The target is a cupin type-2 domain-containing protein from Chloroflexota: MPKVFEPHEMPTDKGQGWEVTTLADAASIGAPVMVARRWIFQPGARGPEATHGQVDQLLYVIRGSGTAVVDGKRMSLDEESVLWLEPGETYHFEAGEAGLEVLQGYAPGEGM

The starting design is an 80-residue minibinder: MSLEEILAFLAGLLAALAGLRYERKVPDSNIEVDASVSRDGDRIRARVEYKDEDKPPTVYEWEGKKEGNTYLLRLKERRN

Predicted complex (target, then binder):
Amino acid sequence: MPKVFEPHEMPTDKGQGWEVTTLADAASIGAPVMVARRWIFQPGARGPEATHGQVDQLLYVIRGSGTAVVDGKRMSLDEESVLWLEPGETYHFEAGEAGLEVLQGYAPGEGM
Amino acid sequence: MSLEEILAFLAGLLAALAGLRYERKVPDSNIEVDASVSRDGDRIRARVEYKDEDKPPTVYEWEGKKEGNTYLLRLKERRN
């Protein structure tokens, strides 16, 4: 029986002005297949370049605002916007003055 | 939204992107999620209905367009 992932110490990667925490993998939340990660950016921070090659990604703005730069194209992000990226795109975020918090979701690549 | 709500929301949208309508009662809770995505040319609409048995249902609707290989959807409506 799947269960909601309990908040406690989770792996967190950090960079200059940003952090990302893995909240769930496919087995832990009752979703068919999903990895969920939460990104927190300090005001004005530039995040790392990322790509997930072979899977779609869904990016939901929880709080704040900023810019997504996807294959060089800049798109303005507001709270509760959803960004859907098809495979093979490279992207990063640039947080606005209020910071940016993003939930990232994707299916693992194996057999999908 | 609580963490559970956020994760159920995201799972629903990911399933809908794969062409599946997602309806799920979250185990050990009274939470149900119904998510769907539809396309009309380069336009896309996404809908999530989130129901907690102890609260009125909440419906989220986004609209957007494909730009290259990317869709940016903006929240159009949220109602209880």

The site is mostly β-strand. The binder's first helix lays nonpolar side chains against target M34, L58, Y60 and L103. Its fifth strand pairs with the target's backbone at V82 and W84, flanked by the acidic target residues D78, E80, E86 and E89.

All structures and binding outcomes here are computed, not measured. Each mutant is built on and compared with the parent sequence, meaning the best design so far.

## Mutant 1: L72Y

Predicted affinity following L72Y turns out lower. On the fifth strand, leucine rests against target M75 and L83. Tyrosine keeps both and hydrogen-bonds to target S76 and S81, but binder R74 loses its own bond to S76. New hydrogen bonds need not be a net gain.

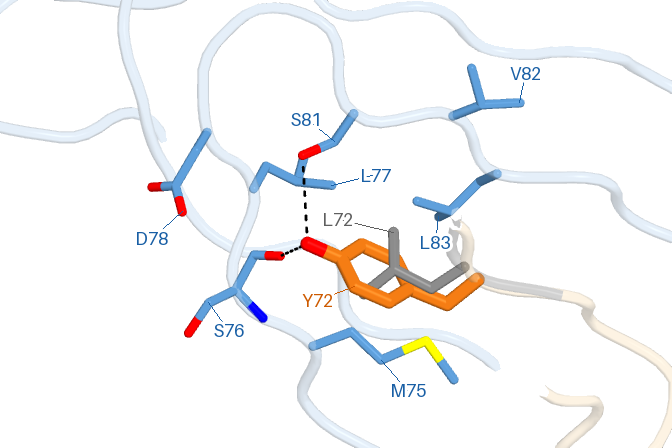
L72Y near target M75, S76, S81 and L83, with the old side chain gray, the new one orange and target residues blue. Only one of the repeated predictions is pictured each time, with dashes for its possible hydrogen bonds; a bond that most other predictions lack is treated as absent in the text.

## Mutant 2: G12I

Scoring G12I suggests essentially unchanged binding in the model. Glycine has no stable partner, while isoleucine reaches target L58. The binder shifts, gaining some helix contacts and losing others, which may cancel out.

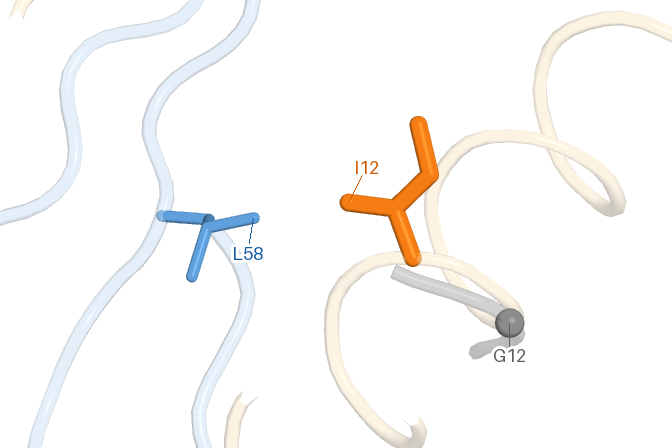
G12I beside target L58.

## Mutant 3: A11S

The predicted consequence of A11S is preserved binding. Alanine sits against target M34 and the more polar serine only grazes it, so this small contact seems to matter little.

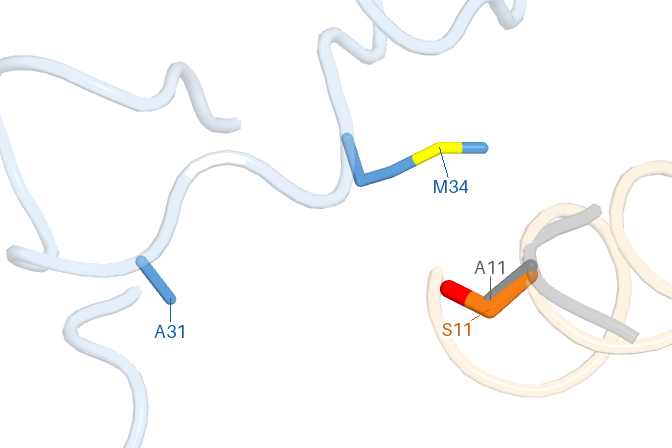
A11S with target A31 and M34.

## Mutant 4: L72R

Binding-wise, the L72R mutant is predicted to be impaired. It cannot be placed reliably on the target, so its contacts are unknown. Since tyrosine also fares worse, target M75 and L83 may prefer a compact, nonpolar neighbor.

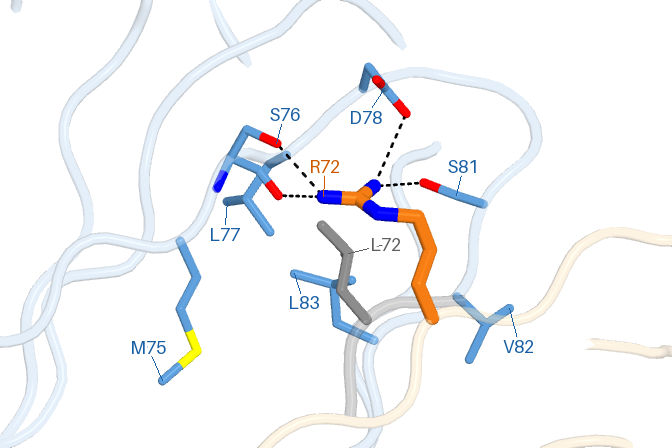
L72R with target M75, S76, D78 and L83.

## Mutant 5: L10F

Computed affinity following L10F is about the same. The ring retains leucine's contacts with target M34, L58, L103 and G105 and adds Y60 and Q104. Binder L7 loses its contacts, however, possibly offsetting the gain.

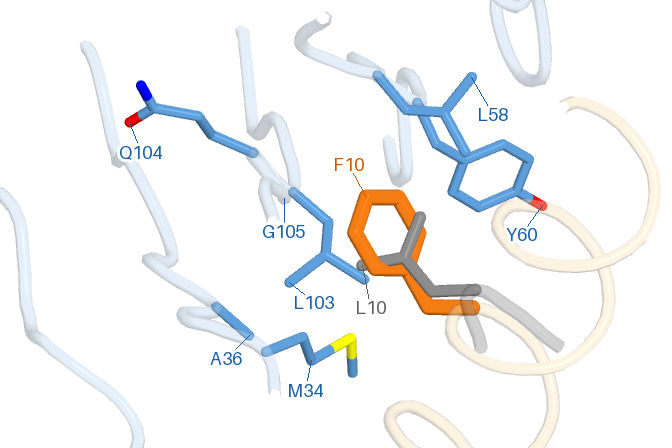
L10F among target M34, L58, Y60 and L103.

## Mutant 6: L10A+Y71L

Scoring L10A+Y71L predicts little change in binding. Alanine keeps only target L103, while L71 preserves tyrosine's packing and backbone bond with target W84. Binder L13 and L14 find new contacts, perhaps compensating for the smaller side chains.

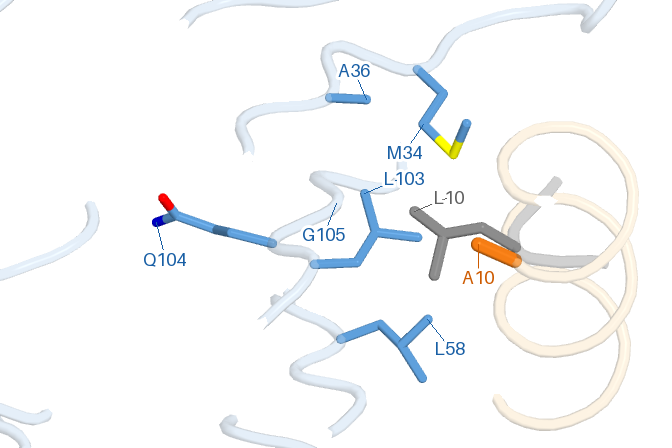
L10A with target M34, L58 and L103.

## Mutant 7: E4F+Y71W

The expected consequence of E4F+Y71W is binding much like before. Position 4, previously without a stable partner, meets target K3, V4 and I29. Tryptophan holds on to target W84 and adds a hydrogen bond to E86. These additions bring no clear benefit, and the contacts do not show why.

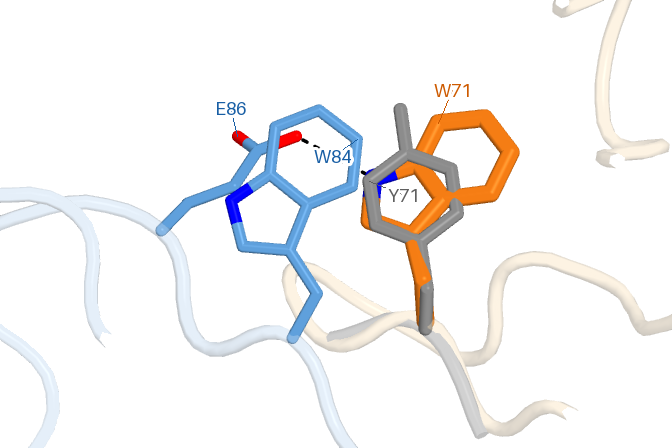
Y71W beside target W84 and E86.

## Mutant 8: L17K+W62N

For binding, L17K+W62N is modelled as severely impaired, and no reliable placement emerges. In the parent sequence, L17 touches target L58 and W84, while W62 covers target V82 and bonds to the backbone of E80. Polar replacements probably undo this hydrophobic packing, though neither swap can be blamed alone.

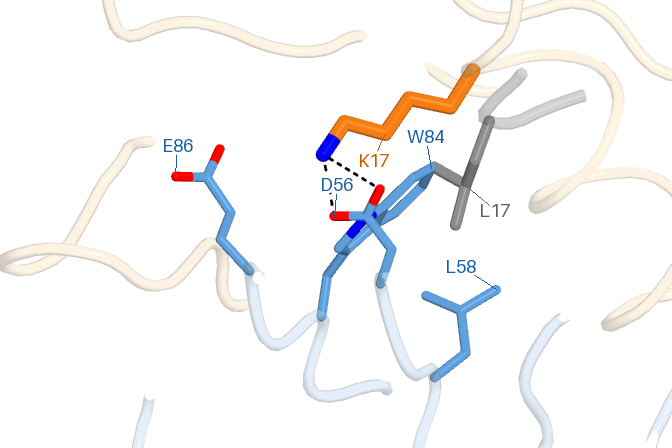
L17K with target D56, L58, W84 and E86.

## Mutant 9: R39K+Y60N

Predicted affinity after R39K+Y60N stays roughly level. Lysine gives up arginine's packing against target W84, and asparagine loses tyrosine's faint touch on target E80. Neither contact appears essential here.

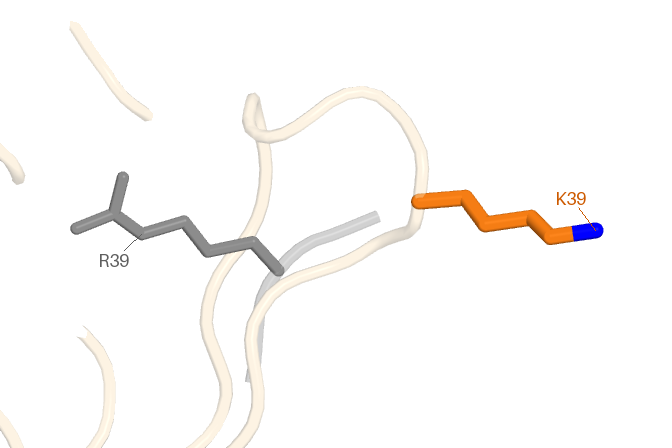
R39K, with the old binder laid onto the new pose and no target residue close enough to draw.

## Mutant 10: R24N

Scoring R24N suggests that modelled binding hardly moves. Arginine touches target G30 and hydrogen-bonds to its backbone, whereas the shorter asparagine makes no lasting contact. That bond looks dispensable, and the starting design remains the parent sequence.

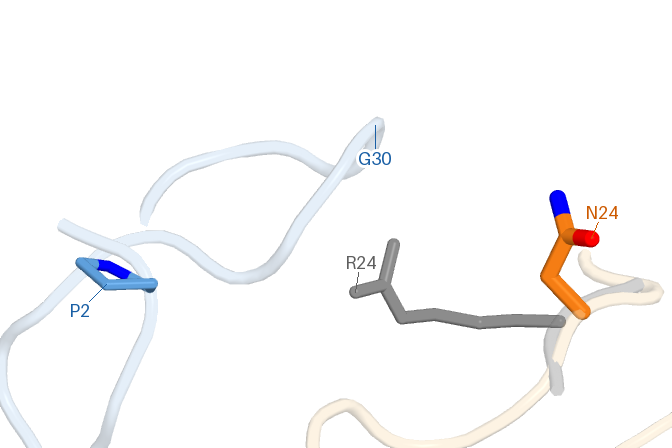
R24N with target P2 and G30.

## Mutant 11: E5F+F9M

The predicted consequence of E5F+F9M is strengthened binding, and this becomes the parent sequence. Position 5 has no persistent target contact before or after, and methionine lies against target Y60 just as phenylalanine does. A flexible chain may fit there better than a rigid ring, but the contacts neither explain the gain nor separate the swaps.

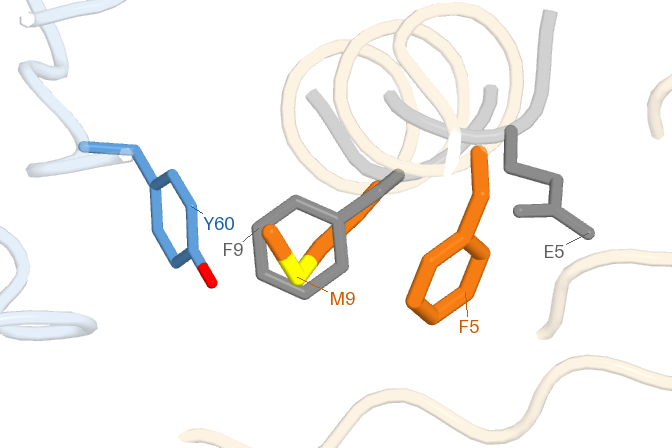
E5F+F9M with target Y60.

## Mutant 12: L7Y+Y71W

Binding-wise, L7Y+Y71W is predicted to be improved, and both swaps are carried forward. L7 touches target I29 and L103. Tyrosine instead meets target F5, D25, M34 and A36, hydrogen-bonding to D25 and the M34 backbone. W71 again adds a bond to target E86. Its earlier neutral showing alongside E4F hints that Y7 matters more, but neither swap is isolated.

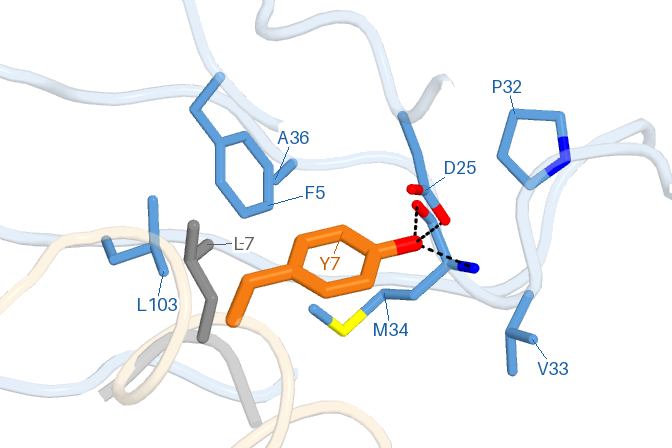
L7Y among target F5, D25, M34 and A36.

## Mutant 13: Y7F+V26Y

Computed affinity following Y7F+V26Y turns out far lower. Without the hydroxyl, position 7 loses its hydrogen bonds, and in the shifted complex F7 lies against target W84. Position 26 has no stable target contact either way. The hydroxyl plausibly helps locate the helix, although V26Y could also disturb the binder.

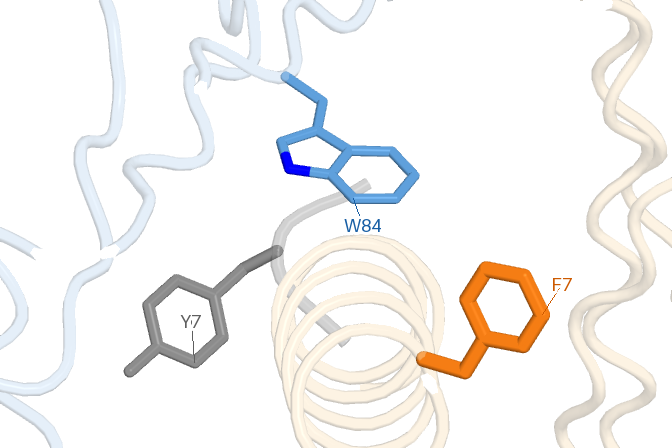
Y7F with target W84, the old binder laid onto the new pose.

## Mutant 14: L10Y+N69R

Scoring L10Y+N69R predicts much poorer binding. Y10 leaves target M34 and bonds to the backbone of target Y60. In a binder loop, R69 trades a backbone bond with target E86 for a salt bridge to it and a bond to target P87. Burying a hydroxyl among nonpolar residues could be costly, as could losing backbone pairing.

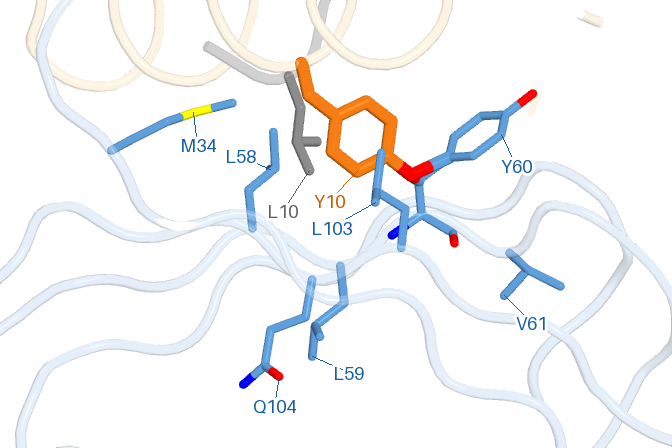
L10Y among target M34, L58, Y60 and L103.

## Mutant 15: K66H

The computed consequence of K66H is weakened binding. Lysine, on the fourth strand, forms a salt bridge with target E86, which the shorter, mostly neutral histidine scarcely reaches. Lost charge pairing is a plausible cause, though binder Y7 also loses its bond to target D25.

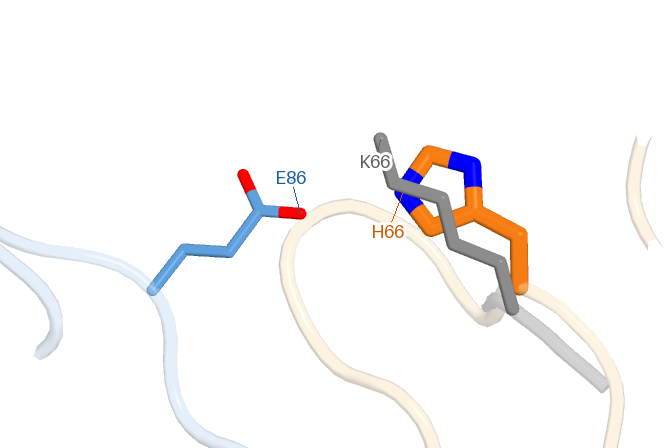
K66H beside target E86.

## Mutant 16: D28R+W71Y

In binding terms, D28R+W71Y is expected to be impaired. Loop residue 28 loses only a glancing touch on target M1. Tyrosine 71 keeps the pairing with target W84 but drops tryptophan's packing and hydrogen bond with E86. This fits a useful role for W71, although the charge reversal at 28 may contribute.

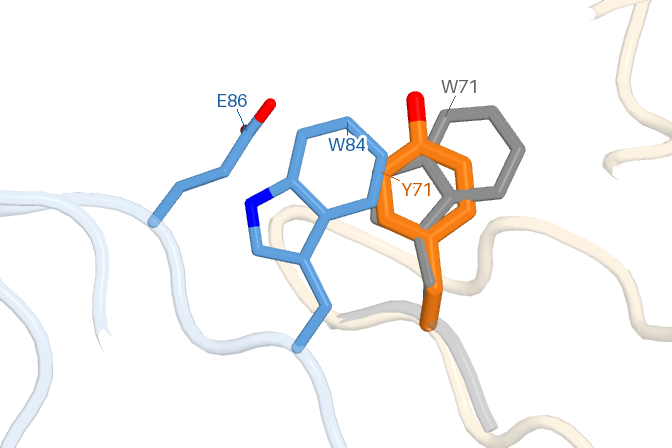
W71Y beside target W84 and E86.

## Mutant 17: I6E

Predicted affinity following I6E turns out higher, and the swap joins the parent sequence. Isoleucine contacts target Y60, I62 and L103, while glutamate keeps only Y60. Elsewhere, the binder's own Y60 gains a hydrogen bond to target E80, and binder Y7 loses its bond to target D25. The interface may settle more favorably, but the contacts offer no clear explanation.

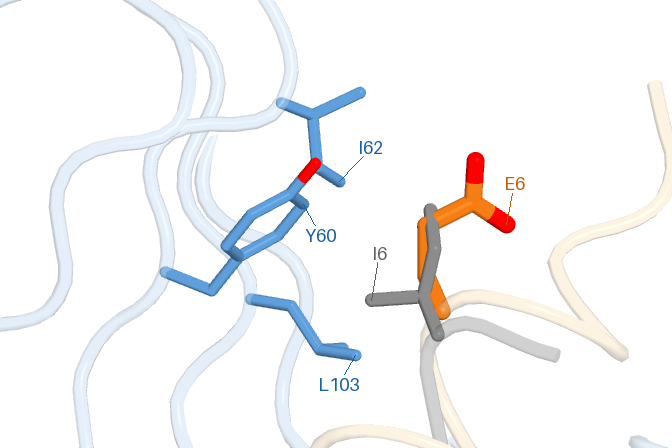
I6E with target Y60, I62 and L103.

## Mutant 18: M9F

Scoring M9F predicts far poorer binding, so methionine stays. Both side chains touch target Y60, but with the ring present, binder E6 leaves that residue for a salt bridge with target R38, and binder Y60 loses its bond to target E80. This lone reversal shows that M9 matters in this background, perhaps because it leaves room for E6.

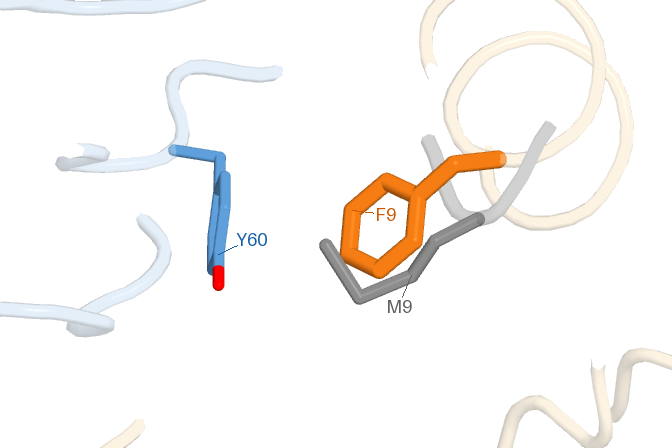
M9F beside target Y60.

## What this target wants

The best design carries E5F+I6E+L7Y+F9M+Y71W, has a confidently modelled interface, and is predicted to bind far better than the start: MSLEFEYAMLAGLLAALAGLRYERKVPDSNIEVDASVSRDGDRIRARVEYKDEDKPPTVYEWEGKKEGNTWLLRLKERRN

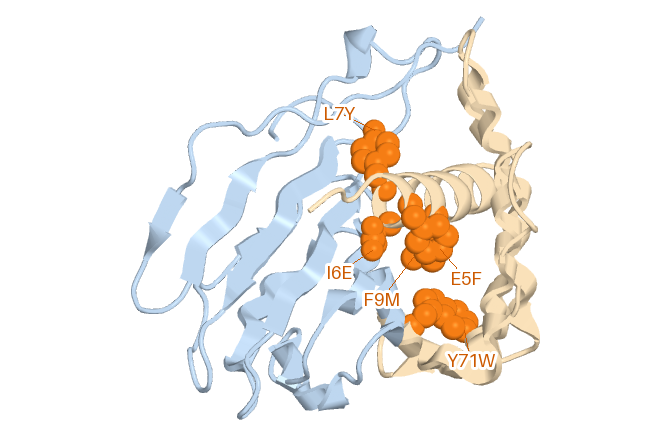
The final complex, with the target pale blue, the binder pale orange and side chains that differ from the start as orange spheres.

Along the binder's helix, the predictions favor a largely nonpolar face, with L10, L14 and L17 covering target M34, L58, L103 and W84. They prefer methionine to phenylalanine at 9 and glutamate to isoleucine at 6, both against target Y60. Tyrosine appears to suit position 7, where it bonds to the target's M34 backbone, though the evidence comes from paired swaps. Its bond to target D25 is not required. Binder F5 has no demonstrated role of its own.

Along the binder's strands, the favored design pairs positions 71 and 73 with the backbone of target W84 and V82, and keeps W62 over V82. The predictions support leucine at 72 against target L83, lysine over histidine at 66, and probably tryptophan at 71, which can both pack against target W84 and donate a hydrogen bond to E86.

They disfavor tyrosine or arginine at 72 and, strongly, the pairs L17K+W62N, Y7F+V26Y and L10Y+N69R. Binder positions 11, 12, 24 and 39 tolerate the swaps tried. Extra contacts alone are a poor guide to predicted binding, so judge each swap by what happens across the whole interface.